The HicB-like antitoxin domain-containing protein from Chlamydomonadales poses a mixed chemical problem. Its site combines hydrophobic side chains, exposed backbone and many acidic groups, so a binder must cover nonpolar surface while accommodating polar neighbours. Every structure and binding effect described here is computed, and none has been measured.

Target sequence: MQTGKKVADDMSQGSSSNYSSVEELRGRSYPVCLRKHIVDGIVSAIFPQFSFGIGSGESEEEALDDAAYILAIGLEDMVKGREEIPPPLDLDAAKVLMLDLGLSDKGVEESWAQVQVKPECLAKGT

The starting design is a 64-residue minibinder with two helices joined by a loop: HLTPESREVGMRGLRRAIRVLEQYIIDYLAEHPERSEGYKAALVKEVQEQIDHNKRELAKLEAM

The two are predicted to dock like this:
């Protein structure tokens, strides 16, 4: 069993504790599941890696734009809270996590996209 | 296998996520009054399913 000291040393030397802003995460892309609801026309964009991570719109483009905003806001909260920010998963792993959410697939068409971290969303998000 | 520190971080994150998602519903509905009632209901249902999932995960951690 590893001691808590070893974990603390790893965090102090370069883990999520080294991020001072969302700007340091620029260029990362996280997988997002697009859920297109056939009857009502809503599109949701869900990040399986982030419990806060849902965006919405009338189209894939609108949902992905909203998701990028949500991602930037949520990552800023995690940075401020000194939470470790996970690296992006590959698609197969992201799909496994998505299944774990247990969401209904009735009347839903799913697809996948990548959403980049865009720190610009923070400067203009009044 | 969770450590006590890891469990506490997880619970804090889930509580925050629940609050954030509940506020998201309020803000979205206020920002988009032009959407049909069916669309709004579907949005709320989708986000509520995520909230409910987070609450189940939180309950699991609290029971450990």
């Amino acid at each position: 069993m590893q001691t808590g000291k070893k974990v603390a040393d790893d965090m102090s030397q370069g883990s999520s504790s080294n991020y001072s802003s969302v700007e340091e995460l620029r260029g990362r892309s996280y997988p997002v599941c697009l859920r297109k609801h056939i009857v009502d026309g809503i599109v949701s964009a869900i990040f399986p890696q982030f419990s806060f991570g849902i965006g919405s719109g009338e189209s894939e483009e609108e949902a992905l734009d909203d998701a990028a905003y949500i991602l930037a806001i949520g990552l800023e909260d995690m940075v401020k809270g000194r939470e470790e920010i996970p690296p992006p998963l590959d698609l197969d792993a992201a799909k496994v996590l998505m299944l774990d959410l247990g969401l209904s697939d009735k009347g839903v068409e799913e697809s996948w996209a990548q959403v980049q971290v865009k720190p610009e969303c923070l400067a203009k998000g009044t | 296998h969770l450590t006590p520190e890891s469990r506490e971080v997880g619970m804090r994150g889930l509580r925050r996520a629940i609050r954030v998602l509940e506020q998201y519903i309020i803000d979205y509905l206020a920002e988009h009054p032009e959407r049909s009632e069916g669309y709004k209901a579907a949005l709320v249902k989708e986000v509520q399913e995520q909230i409910d999932h987070n609450k189940r995960e939180l309950a699991k951690l609290e029971a450990m």

## Trial 1: position 50

The substitution is Q to I at position 50, in the second helix, where glutamine only grazes target I46, S51 and L101. The variant comes out far ahead in the prediction and is carried forward. Isoleucine rests against target strand residues I46 and I54, and binder R16 gains contact with target D77. This hydrophobic patch probably suits a hydrocarbon better than an amide, which is costly to bury.

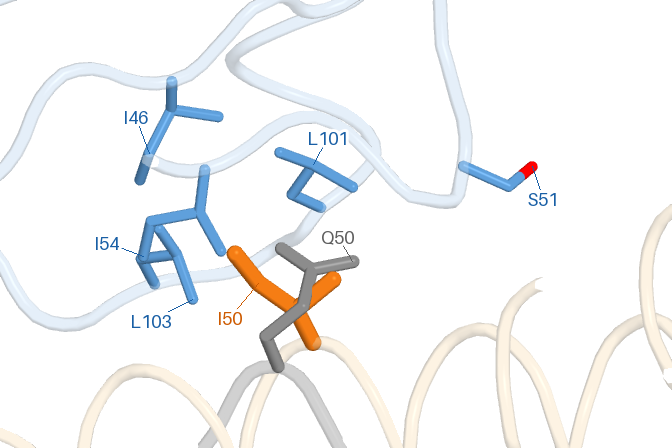
Q to I at position 50, with the old side chain gray, the new one orange, and target residues including I46 and I54 blue. Here and below, any dashes link polar atoms that lie close in one sampled model; only those that persist from model to model count as bonds in the text.

## Trial 2: positions 17 and 20

The first helix takes A to M at position 17 and V to H at position 20. Alanine contacts target S51 and F52, while valine just reaches F52. Predicted binding is essentially unchanged, and neither substitution is kept. Methionine spreads over target F50, S51 and G53, and histidine brushes D77. Binder L21 loses target F52, so gains and losses may cancel.

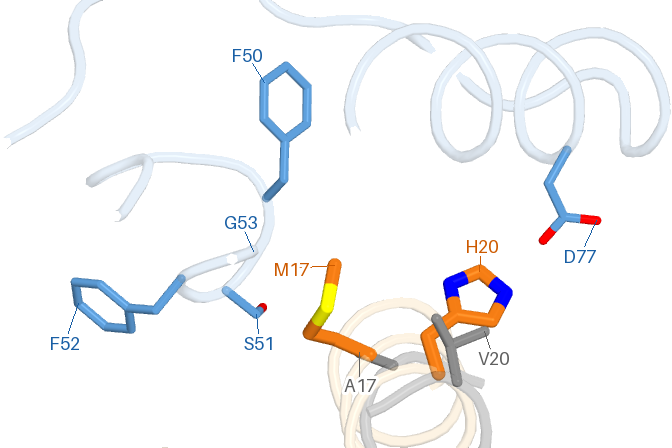
A to M at position 17 and V to H at position 20, beside target F50 through G53 and D77.

## Trial 3: positions 16 and 35

This trial combines R to P at position 16 with R to N at position 35. Binder R16 touches target D77 and forms a salt bridge with E83, while binder R35 pairs with target E58 and E62. The modelled interface deteriorates sharply, and both arginines stay. The replacements lose all those salt bridges, and proline may also distort the helix, though the two effects are not separated here.

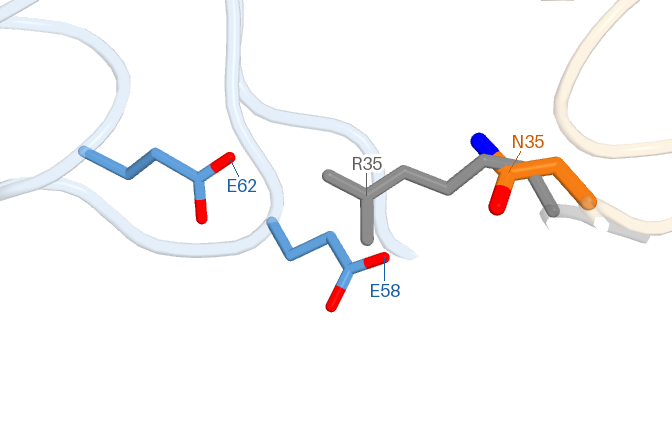
R to N at position 35, with target E58 and E62.

## Trial 4: position 35

R to G at position 35 changes only the loop arginine that pairs with target E58 and E62. It is predicted to be damaging and is dropped. Glycine makes no lasting contact, and binder Y39 loses its hydrogen bond to the backbone of target G57. Lost charge pairing is the likely cause, consistent with the asparagine variant.

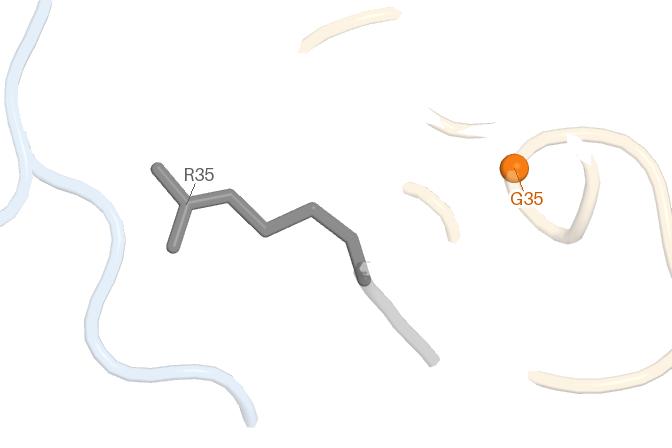
R to G at position 35, with the old binder overlaid on the new pose and no target residue near enough to draw.

## Trial 5: positions 17 and 20

A to G at position 17 accompanies V to I at position 20. Alanine lies against target S51 and F52, and valine skims F52. The pair is predicted to be advantageous and joins the best design so far. Glycine hardly meets the target, while binder I20 and R16 settle against target F52 and binder R12 pairs with target E83. A smaller residue beside a larger one may fit F52 better, but neither can be credited alone.

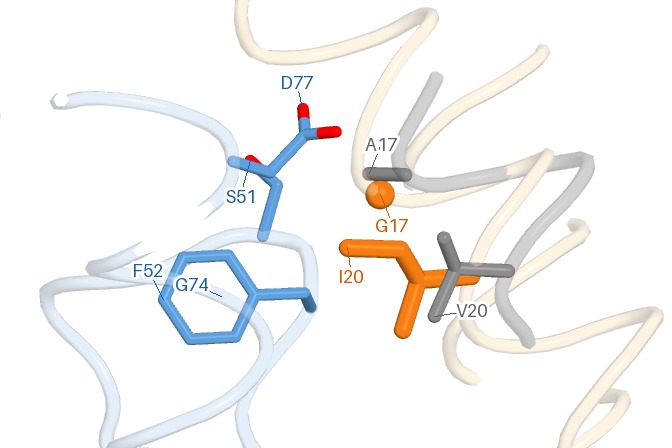
A to G at position 17 and V to I at position 20, with target S51, F52, G74 and D77.

## Trial 6: position 31

E to Q at position 31 neutralizes a residue with no stable target contact. The prediction hardly moves, so glutamate stays. Glutamine also finds no partner, suggesting that this charge matters little.

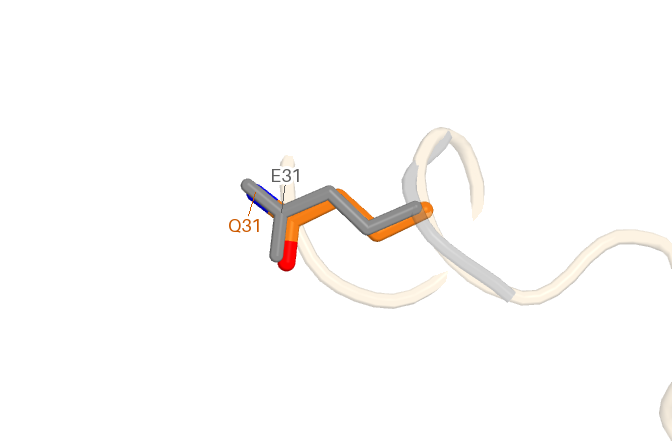
E to Q at position 31, with no target residue within drawing range.

## Trial 7: position 12

R to K at position 12 alters a salt-bridge partner of target E83. The substitution is predicted to be tolerated but is not adopted. Lysine makes only glancing contact with E83. The bridge may be dispensable because binder R16 also pairs with that glutamate.

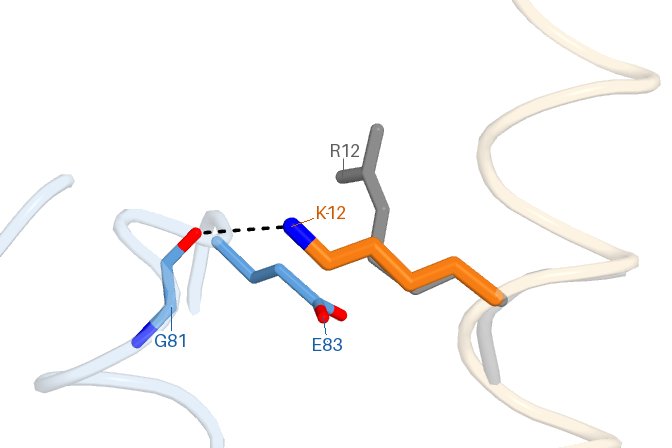
R to K at position 12, near target G81 and E83.

## Trial 8: position 17

G to Q at position 17 adds a side chain where glycine lightly touches target S51 and F52. The result is a poorer predicted binder, and glycine remains. Glutamine contacts target F50, S51 and F52, but binder R16, I20 and L21 all lose F52. A long side chain seems to displace its neighbours. Methionine likewise cost the L21 contact, in a design that had less packing on F52 to lose.

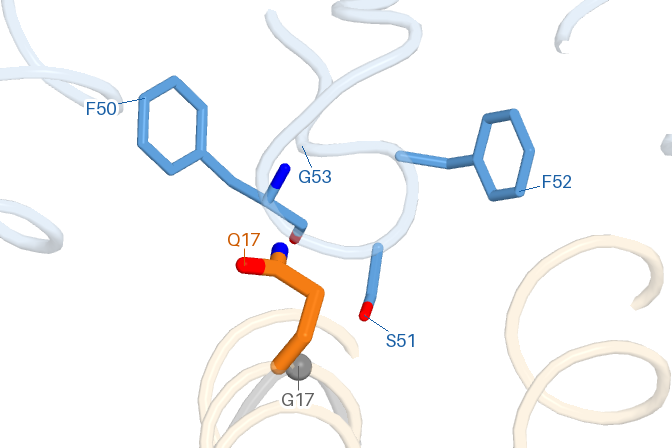
G to Q at position 17, beside target F50 through G53.

## Trial 9: position 6

S to A at position 6 changes an early helix residue that has no regular target partner. The variant finishes level in the prediction and is set aside. Alanine also stays off the interface, which probably explains the tie.

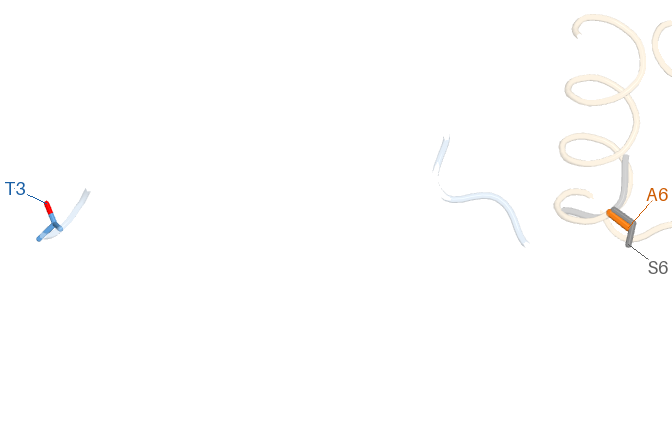
S to A at position 6, with target T3.

## Trial 10: position 16

R to Q at position 16 replaces an arginine that touches target F52 and M78 and bridges to D77 and E83. Predicted binding holds steady, and arginine is retained. Glutamine keeps the F52 contact and hydrogen bonds to target D77 and the backbone of G74. These bonds may compensate for the salt bridges, as proline could not.

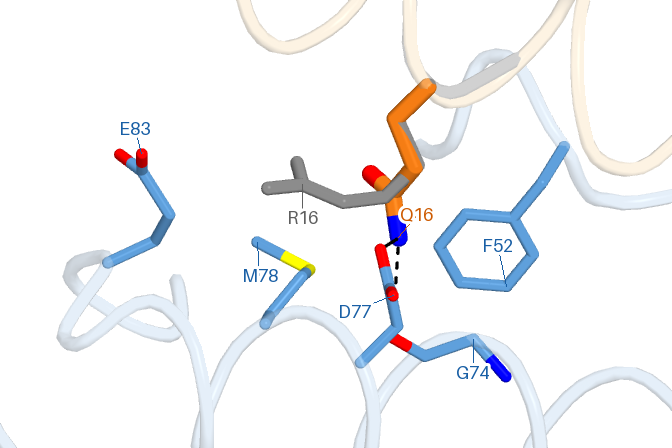
R to Q at position 16, among target F52, G74, D77, M78 and E83.

## Trial 11: position 9

V to S at position 9 replaces a nonpolar residue lacking persistent target contacts. The modelled interface neither improves nor deteriorates, and valine stays. Serine is similarly unengaged, so polarity here appears unimportant.

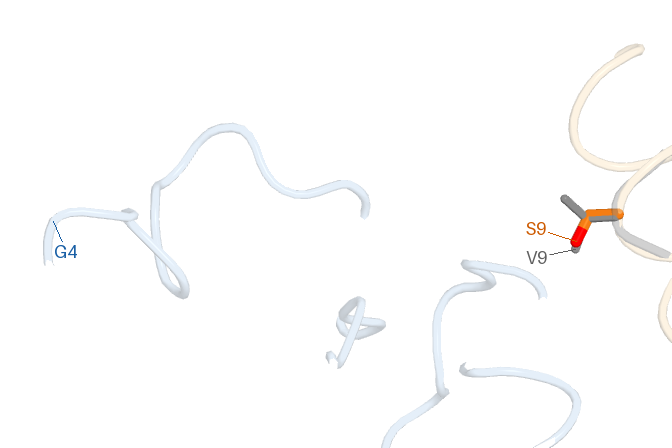
V to S at position 9, with target G4.

## Trial 12: position 24

Y to S at position 24 removes a tyrosine that leans on target I70 and hydrogen bonds to S56 and D66. The change is predicted to be tolerated, though it is not kept. Serine loses those bonds and scarcely reaches I70. Compensation may come from binder I20, now against target I70 and D77, and binder L43, whose backbone bonds to target S56.

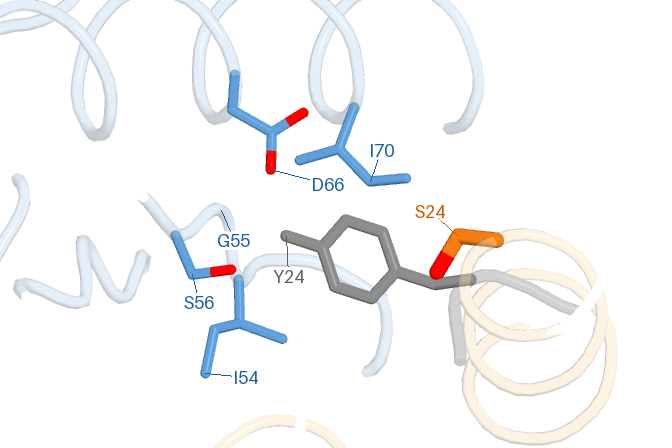
Y to S at position 24, with target I54, G55, S56, D66 and I70.

## Trial 13: position 28

Y to T at position 28 shrinks a residue in marginal contact with target S56. This gives a better predicted binder, which becomes the best design so far. Threonine touches S56 just as lightly, but binder Y24 gains target I54 and G55, and binder Y39 packs against target G57. Removing the ring may let these neighbours sit closer to the strand, although binder I50 loses target I54.

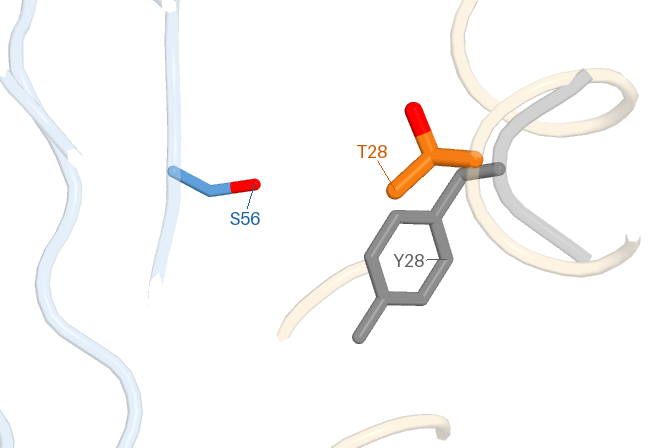
Y to T at position 28, beside target S56.

## Trial 14: position 39

Y to F at position 39 removes the hydroxyl from a residue that covers target G41, I42, G57 and E58 and bonds to the G57 backbone. The prediction is about even, and tyrosine stays. Phenylalanine covers the same residues, suggesting that the ring matters more than the hydrogen bond.

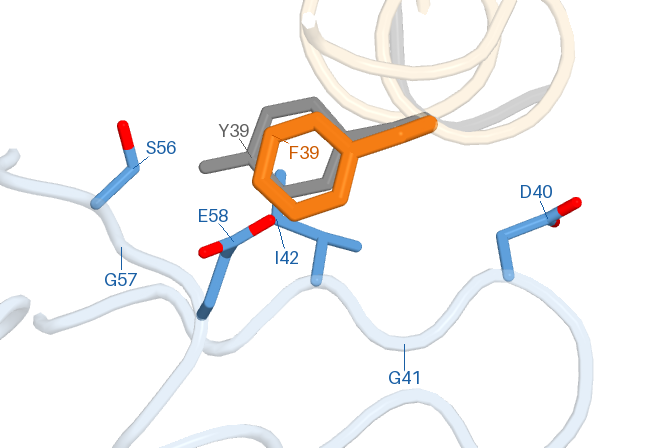
Y to F at position 39, with target residues including G41, I42, G57 and E58.

## Trial 15: positions 38 and 43

The second helix takes G to Q at position 38 and L to F at position 43. Glycine grazes target D40, and leucine rests on I42. The pair comes out neither ahead nor behind in the prediction and is left out. Glutamine hydrogen bonds to D40, and phenylalanine spans target I42 and S56. Losses elsewhere, including binder Y24 against target G55, may offset these gains.

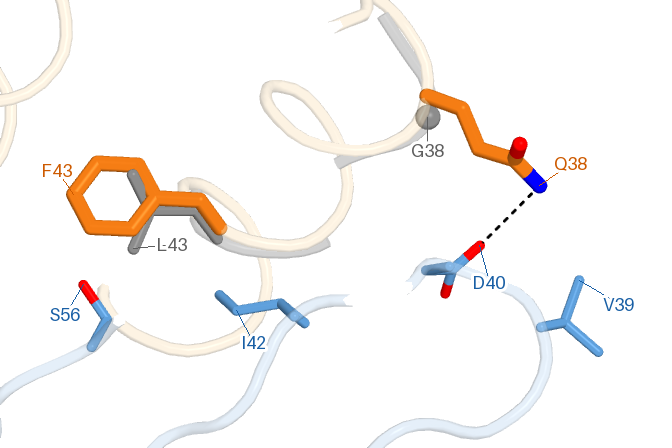
G to Q at position 38 and L to F at position 43, with target V39, D40, I42 and S56.

## Trial 16: position 38

G to Q at position 38 now stands alone, again replacing the glycine that skims target D40. Predicted binding is much the same, so glycine is kept. The hydrogen bond to D40 forms again, but may merely replace bonds to water.

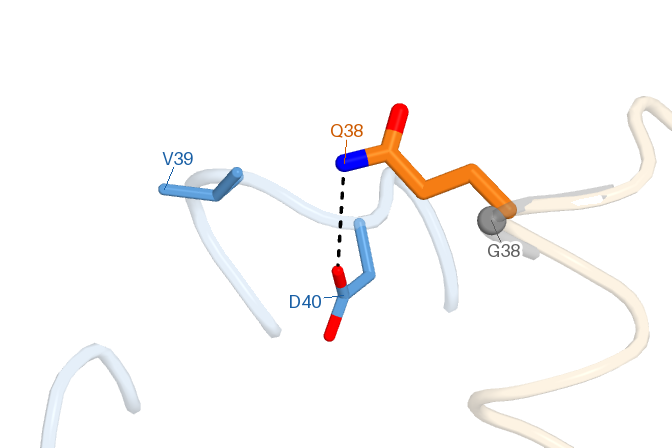
G to Q at position 38, with target V39 and D40.

## What the predictions favor

The best design overall comes from trial 13 and is a far better predicted binder than the start. It carries A to G at position 17, V to I at position 20, Y to T at position 28 and Q to I at position 50.

Final sequence: HLTPESREVGMRGLRRGIRILEQYIIDTLAEHPERSEGYKAALVKEVQEIIDHNKRELAKLEAM

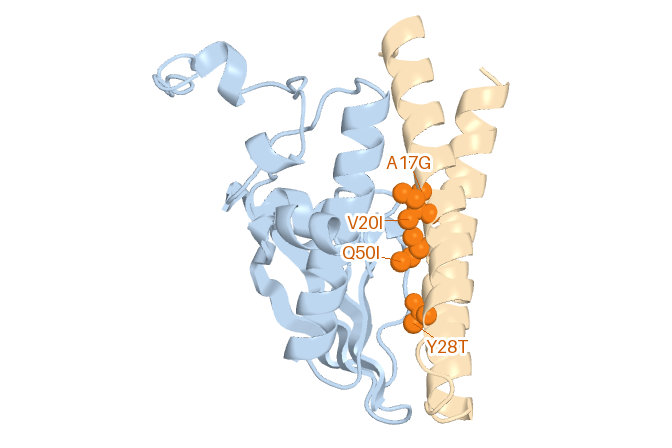
The final complex, with the target pale blue, the binder pale orange and substituted side chains as orange spheres.

The predictions favor a hydrophobic residue at binder position 50, facing target I46, and glycine at 17 together with isoleucine at 20, which leaves binder R16, I20 and L21 around target F52. Along the target strand, they prefer threonine to tyrosine at binder position 28 and accept either tyrosine or phenylalanine at 39. Binder Y24 makes extensive contacts but is replaceable by serine.

Near the target's acidic groups, the models favor arginine at binder position 35 and accept either arginine or glutamine as a hydrogen-bond donor at 16. Binder E46 pairs with the target's own R35, though its importance is untested. The changes to avoid are removing the loop arginine, placing glutamine at 17 and, probably, putting proline at 16. The substitutions tried at binder positions 6, 9, 12, 31, 38 and 43 offer no clear predicted gain.